# Mutating a nanobody against an Inhella thioredoxin family protein

The starting design was a 113-residue nanobody (VHH) set against an acidic, loop-rich face of a thioredoxin family protein from Inhella. All structures and binding effects here were computed, and none was measured.

Target sequence: MNPETPLDLYCLCAAWCGTCRGYEQVLQAVAAQRPGVRIHWVDIEDQAERVGDVDVETFPTLLLAEAKVIRFFGPVLPHEASVLQLLDRAHDWLVTDPEATHLLTRLRAAD

Starting nanobody, numbered sequentially rather than by an antibody scheme: QVQLQESGGGLVQAGGSLRLSCAASGNPSALRLMGWYRQAPGKEREFVAAIAYSGITYYADSVKGRFTISRDNAKNTVYLQMNSLKPEDTAVYYCASRYRRYWGQGTQVTVSS

Modelled complex:
Amino acid sequence: MNPETPLDLYCLCAAWCGTCRGYEQVLQAVAAQRPGVRIHWVDIEDQAERVGDVDVETFPTLLLAEAKVIRFFGPVLPHEASVLQLLDRAHDWLVTDPEATHLLTRLRAAD
Amino acid sequence: QVQLQESGGGLVQAGGSLRLSCAASGNPSALRLMGWYRQAPGKEREFVAAIAYSGITYYADSVKGRFTISRDNAKNTVYLQMNSLKPEDTAVYYCASRYRRYWGQGTQVTVSS
Repeated sequence: MNPETPLDLYCLCAAWCGTCRGYEQVLQAVAAQRPGVRIHWVDIEDQAERVGDVDVETFPTLLLAEAKVIRFFGPVLPHEASVLQLLDRAHDWLVTDPEATHLLTRLRAAD
Repeated sequence: QVQLQESGGGLVQAGGSLRLSCAASGNPSALRLMGWYRQAPGKEREFVAAIAYSGITYYADSVKGRFTISRDNAKNTVYLQMNSLKPEDTAVYYCASRYRRYWGQGTQVTVSS
């Protein structure tokens, strides 16, 4: 991983989803163990314009970006170990789906 | 475009039941996660229940065990079965899709004591 390029981890969640409750704290604990990871919490109802037309119906759903490169986009088990594994294996994936690219663009415009 | 039409509201005595329907049409991607919200007079609109195309369901704590959300994907219709109704369930019930981006007109549910 390039230490000069931070990883942006966007978490798409809903307040009414039970697995989302407390998950932000899980992600903060993960970030403490992995320097260079920035956590972005996205509530799909409060920030619906940022999510746009993306078809997300399972939560939590993560988008992992390294600069403009999308390393992962999909649902993840809400466990610290699953997120750590995702981050450690980030270089194994490349997501080229236009839907994911459009989502990242919208998320960054609000940053 | 998405069109949502609720039906099935009405007046019912406490302890009774009602079944709401939401007929939906439009862009299939906007109809995958659908739900019900309600708004009582003088209060903010609040989440009631949601259902994914896959069948995964979500409920507000205040309605768990009394309300059941379901869907018929062939008909693009979502249902809310409301049992053991209480006066505090009195509200306009709205069908919504795509994270509250599309709304129906609402249907009134009134529960008398």

The binder's Leu33, Phe47, Ala50 and Tyr58 gathered around the target's Trp16, while its Tyr99 lay against the target's Ile44 and Val51. Binder arginines formed salt bridges with the target's acids: Arg32 with Asp55 and Glu57, Arg98 and Arg101 with Asp53, and Arg100 with Glu45 and Asp46.

## Round 1: Tyr58 to Lys

The Tyr58 to Lys variant behaved as a severely compromised binder in the predictions. This CDR2 tyrosine had rested on the target's Trp16 and Cys17 and hydrogen-bonded to the Glu57 backbone. The variant could not be placed reliably, perhaps because a flexible lysine offers no flat face to Trp16.

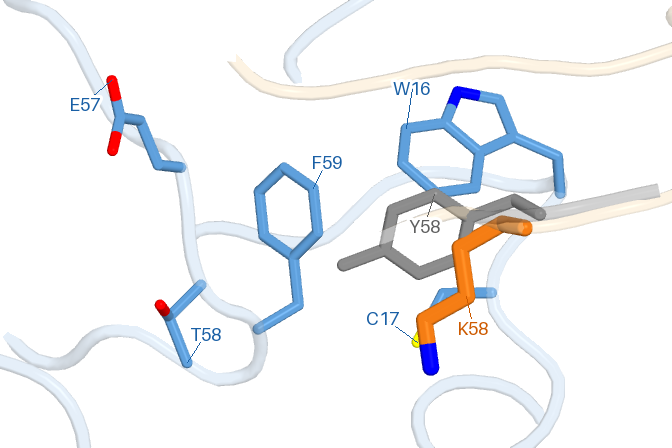
Tyr58 to Lys near the target's Trp16, Cys17 and Glu57, with the old side chain gray, the new one orange and target residues blue. Only one of the repeated predictions is pictured each time, with dashes for its possible hydrogen bonds; some don't hold up in repeat predictions, and the text doesn't count them.

## Round 2: Arg32 to Tyr, Leu33 to Pro, Tyr53 to Leu

Together, Arg32 to Tyr, Leu33 to Pro and Tyr53 to Leu were expected to weaken binding. No dependable pose emerged. The mutations removed Arg32's charge opposite the target's Asp55 and Glu57 and altered residues contacting its Trp16, Phe59 and Glu57, so none can be blamed individually.

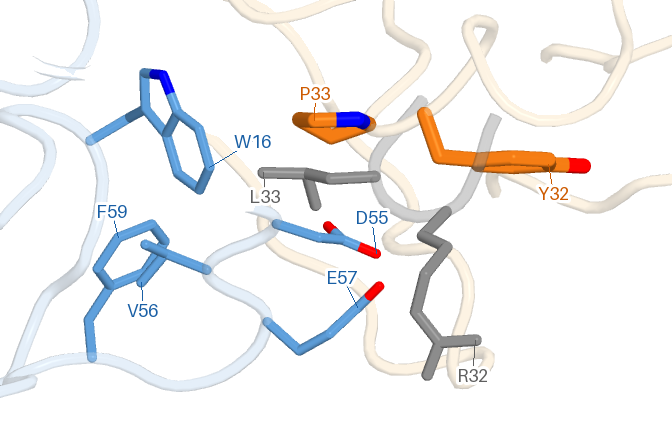
Arg32 to Tyr and Leu33 to Pro beside the target's Trp16, Asp55, Glu57 and Phe59.

## Round 3: Arg100 to Glu

Predicted binding after Arg100 to Glu was far worse than that of the starting design. The CDR3 arginine had paired with the target's Glu45 and Asp46 and hydrogen-bonded to the Glu45 backbone. The variant's placement was uncertain, but a glutamate would probably forfeit those interactions and repel both acids.

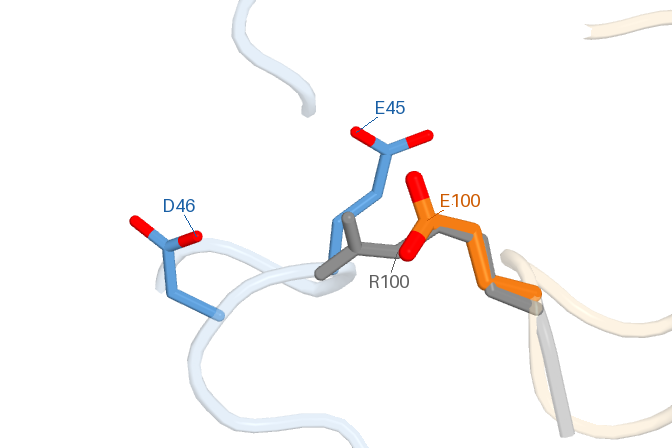
Arg100 to Glu opposite the target's Glu45 and Asp46.

## Round 4: Arg98 to Gly

The Arg98 to Gly variant was modelled as an improved binder and became the best design so far. It gave up a salt bridge to the target's Asp53 and hydrogen bonds to the Gly52 and Asp53 backbone, leaving glycine just grazing Ala48. However, the binder's Asn27, Tyr99 and Arg101 gained contacts with the target's Asp53, Val54 and Glu49, respectively, and its Lys64 no longer sat near the target's like-charged Arg21. Removing a bulky side chain may have let CDR3 settle better.

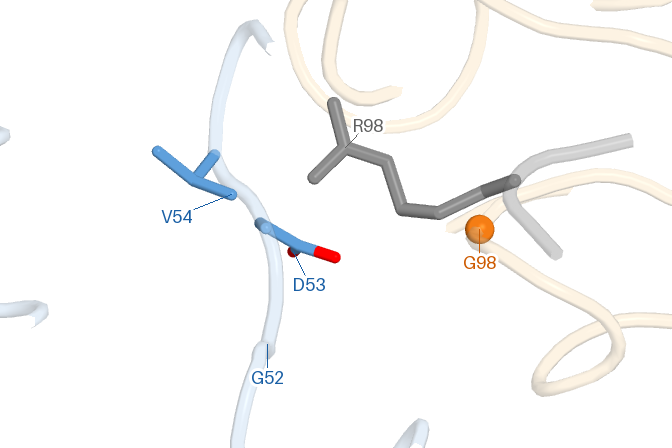
Arg98 to Gly beside the target's Gly52, Asp53 and Val54.

## Round 5: Tyr99 to Phe

Tyr99 to Phe was expected to make binding neither stronger nor weaker, and was not kept. The ring still met the target's Ile44, Val51 and Val54 but lost its hydrogen bonds to the Val54 and Val56 backbone. Hydrophobic packing may matter more here than the hydroxyl, although new contacts, including the binder's Tyr102 with the target's Asp53, could have compensated.

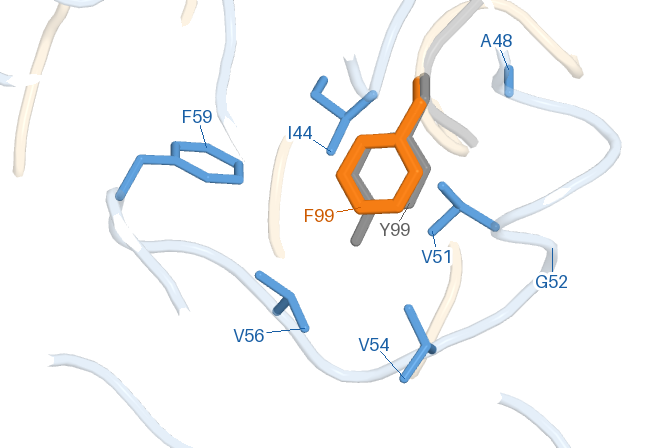
Tyr99 to Phe among the target's Ile44, Val51, Val54 and Val56.

## Round 6: Ala30 to Met, Tyr53 to Asn, Tyr58 to Phe

With Ala30 to Met, Tyr53 to Asn and Tyr58 to Phe, computed binding fell far below that of the best design so far. The resulting pose was unreliable. Phenylalanine lacks the hydroxyl that let Tyr58 reach the target's Glu57 backbone, a plausible cause, but either accompanying mutation could also have been responsible.

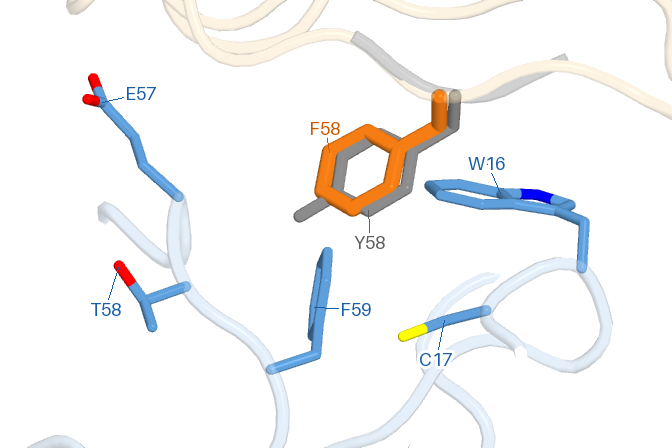
Tyr58 to Phe near the target's Trp16, Cys17 and Glu57.

## Round 7: Tyr58 to Thr

The Tyr58 to Thr variant came out as a much poorer binder in the modelling, which found no convincing pose. Threonine retains a hydroxyl but is probably too short to cover the target's Trp16 and reach the Glu57 backbone.

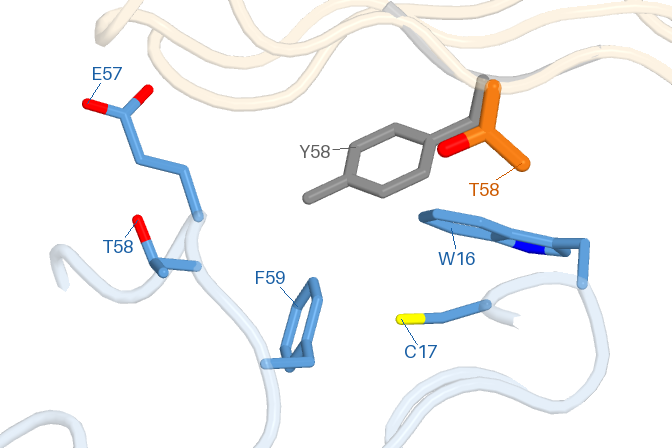
Tyr58 to Thr, overlaid on the earlier design's pose, with the target's Trp16, Cys17 and Glu57.

## Round 8: Arg100 to Tyr

There was reason to expect far weaker binding from Arg100 to Tyr. The complex could not be modelled with confidence. Since neutral tyrosine also fared badly, repulsion alone seems insufficient to explain round 3. The salt bridges to the target's Glu45 and Asp46 probably mattered in themselves.

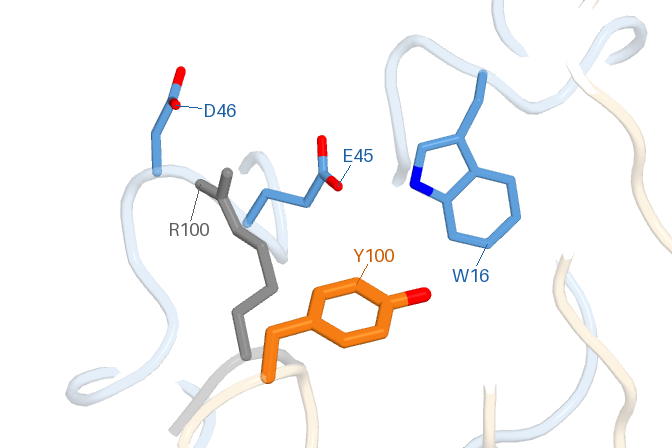
Arg100 to Tyr with the target's Trp16, Glu45 and Asp46.

## Round 9: Tyr58 to His

Predicted binding after Tyr58 to His was on par with the best design so far, which stayed unchanged. Histidine lost contact with the target's Cys17 but preserved both the Trp16 packing and the hydrogen bond to the Glu57 backbone. Meanwhile, the binder's Arg32 traded the target's Asp55 and Glu57 for Glu99. An aromatic ring able to donate a hydrogen bond may be what position 58 requires.

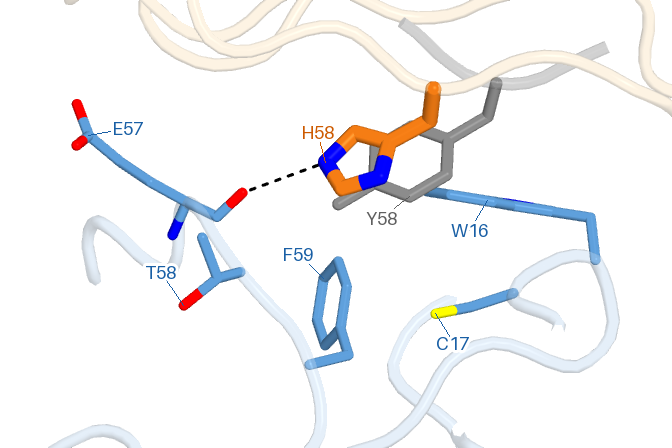
Tyr58 to His beside the target's Trp16, Cys17 and Glu57.

## Round 10: Leu33 to Met

The Leu33 to Met variant was computed to be an equivalent binder and was not adopted. This CDR1 side chain shifted from the target's Trp16 and Phe59 to Glu57, while the binder's Tyr99 gained the target's Phe59 and lost Val51 and Val54. Flexible methionine seems to have redistributed the packing without net benefit.

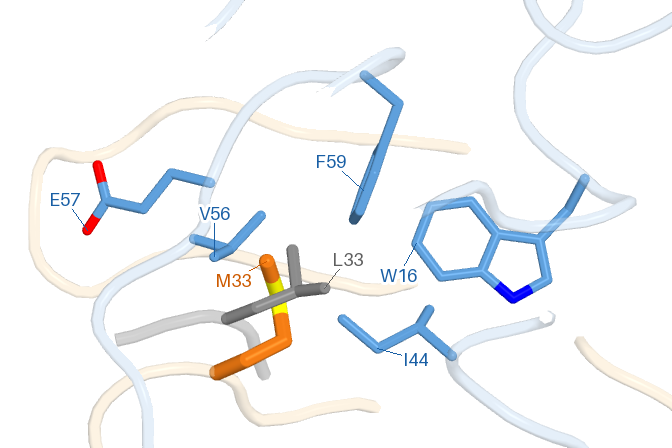
Leu33 to Met near the target's Trp16, Glu57 and Phe59.

## Round 11: Arg101 to Glu

Arg101 to Glu was expected to weaken binding greatly. The CDR3 arginine had lain along the target's Ala48, Glu49, Gly52 and Asp53, with a salt bridge to Asp53 and a hydrogen bond to the Gly52 backbone. No trustworthy pose remained, plausibly because glutamate brought negative charge to an already acidic patch.

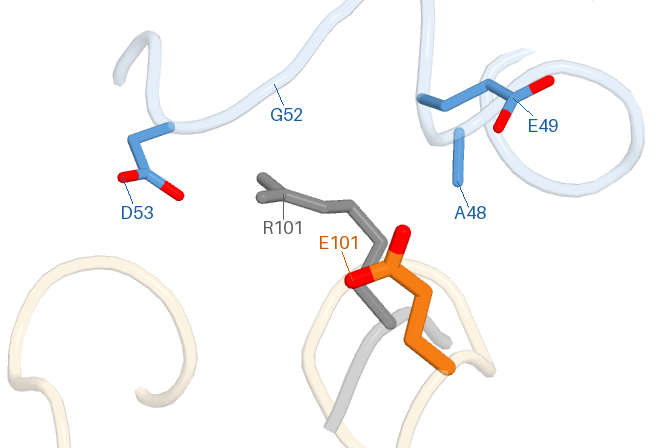
Arg101 to Glu facing the target's Ala48, Glu49, Gly52 and Asp53.

## Round 12: Tyr58 to Val

Modelled binding after Tyr58 to Val was far worse than that of the best design so far, with no well-defined pose. Valine has neither a ring for the target's Trp16 nor a side-chain donor for the Glu57 backbone, suggesting that hydrophobicity alone was insufficient.

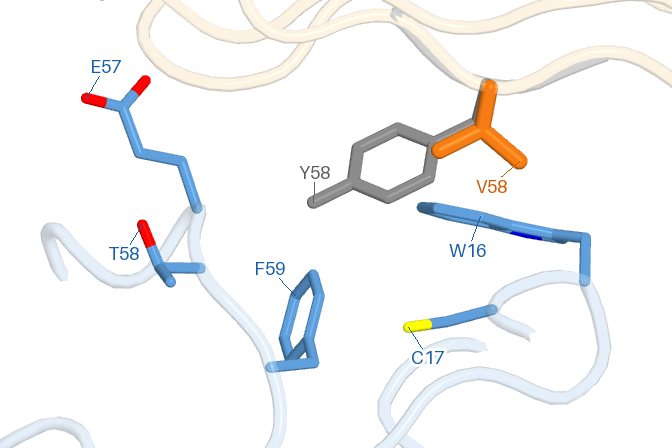
Tyr58 to Val, superimposed on the earlier design's pose, near the target's Trp16, Cys17 and Glu57.

## Round 13: Ala52 to Ser, Tyr58 to Val, Arg100 to Asn

The variant combining Ala52 to Ser, Tyr58 to Val and Arg100 to Asn was predicted to be a badly compromised binder. Its position on the target was unresolved. Val58 had already done very poorly alone, and Asn100 removed the charge facing the target's Glu45 and Asp46, so little could be learned about Ser52.

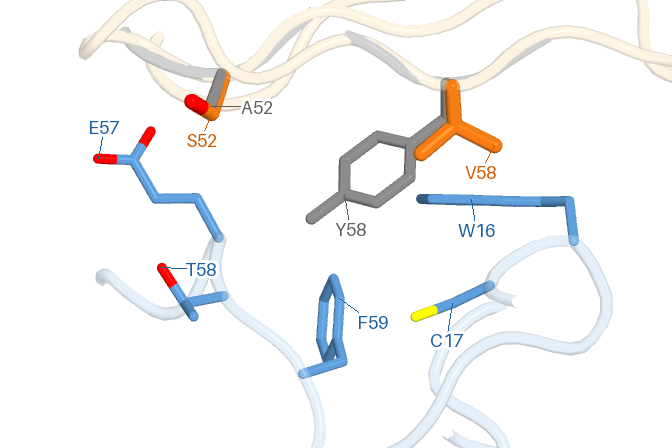
Tyr58 to Val and Ala52 to Ser, laid onto the earlier design's pose, with the target's Trp16, Cys17 and Glu57.

## Round 14: Ser29 to Arg

There was reason to expect stronger binding from Ser29 to Arg, which joined Gly98 in the best design so far. The CDR1 serine had only brushed the target's Asp53 and Val54, whereas arginine formed a salt bridge with its Glu99. A long, positive side chain apparently suited this underused position.

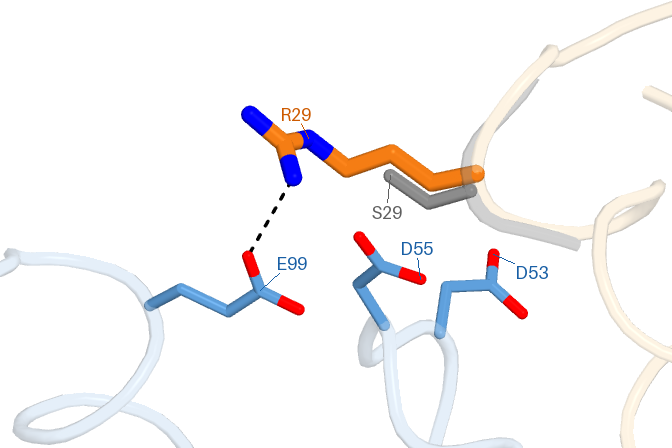
Ser29 to Arg near the target's Asp53, Asp55 and Glu99.

## Round 15: Ala30 to Leu, Ala52 to Ser, Tyr53 to Arg

Predicted binding after Ala30 to Leu, Ala52 to Ser and Tyr53 to Arg surpassed that of the best design so far, and all three were carried forward. Ser52 added a hydrogen bond to the target's Glu57, Arg53 paired with Asp55, and Leu30, like alanine before it, scarcely reached Asp53. The binder's Arg29 gained a salt bridge to the target's Asp53, while Arg32 lost those to Asp55 and Glu57. The new polar pairings may explain the gain, but no mutation was isolated.

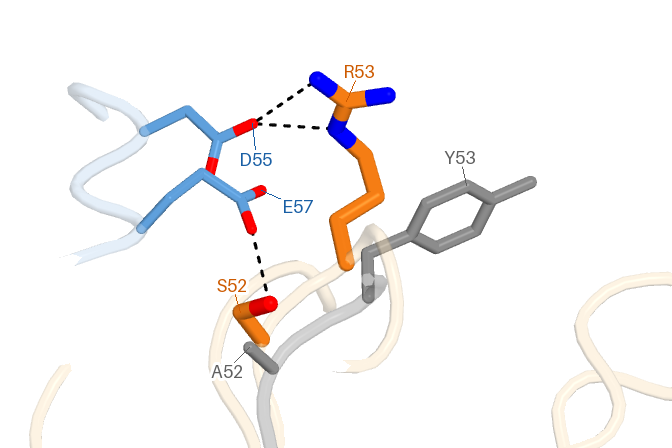
Tyr53 to Arg and Ala52 to Ser beside the target's Asp55 and Glu57.

## Round 16: Leu33 to Phe

The Leu33 to Phe variant behaved as a weaker binder in the predictions and was dropped. Leucine had touched only the target's Trp16, while phenylalanine also reached Val56, Glu57 and Phe59. These added contacts do not explain the decline, though a rigid ring may fit less comfortably than leucine or methionine.

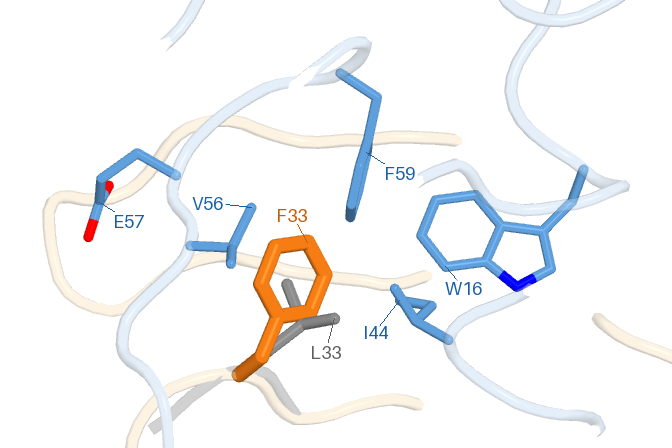
Leu33 to Phe among the target's Trp16, Val56, Glu57 and Phe59.

## The best design and what the target favors

The best design overall came from round 15 and carried Arg29, Leu30, Ser52, Arg53 and Gly98. It was predicted to bind far better than the starting nanobody, with moderate confidence in the modelled interface.

Final sequence: QVQLQESGGGLVQAGGSLRLSCAASGNPRLLRLMGWYRQAPGKEREFVAAISRSGITYYADSVKGRFTISRDNAKNTVYLQMNSLKPEDTAVYYCASGYRRYWGQGTQVTVSS

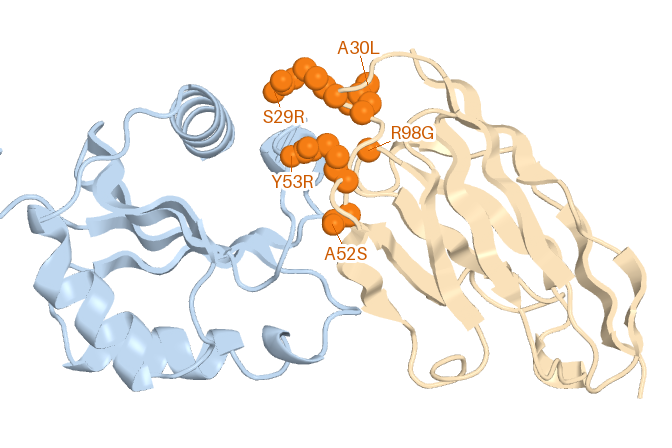
The whole final complex, with the target pale blue, the binder pale orange and side chains differing from the start as orange spheres.

The predictions favor a hydrogen-bonding aromatic, tyrosine or histidine, at binder position 58, serving both the target's Trp16 and its Glu57 backbone. Position 99 suits tyrosine or phenylalanine against the target's Ile44 and Val51, and position 33 suits leucine or methionine.

Around that core, they favor binder Arg100 facing the target's Glu45 and Asp46, Arg101 along its Ala48 to Asp53 stretch, and Arg29 within reach of its Asp53 or Glu99. Binder Ser52 and Arg53 complemented the target's Glu57 and Asp55, but were favored only as a set with Leu30.

The predictions argue against non-aromatic residues at binder position 58, phenylalanine at 33, replacing Arg100, and glutamate at 101. Even on this acidic surface, arginine was not preferred everywhere: at position 98, glycine did better.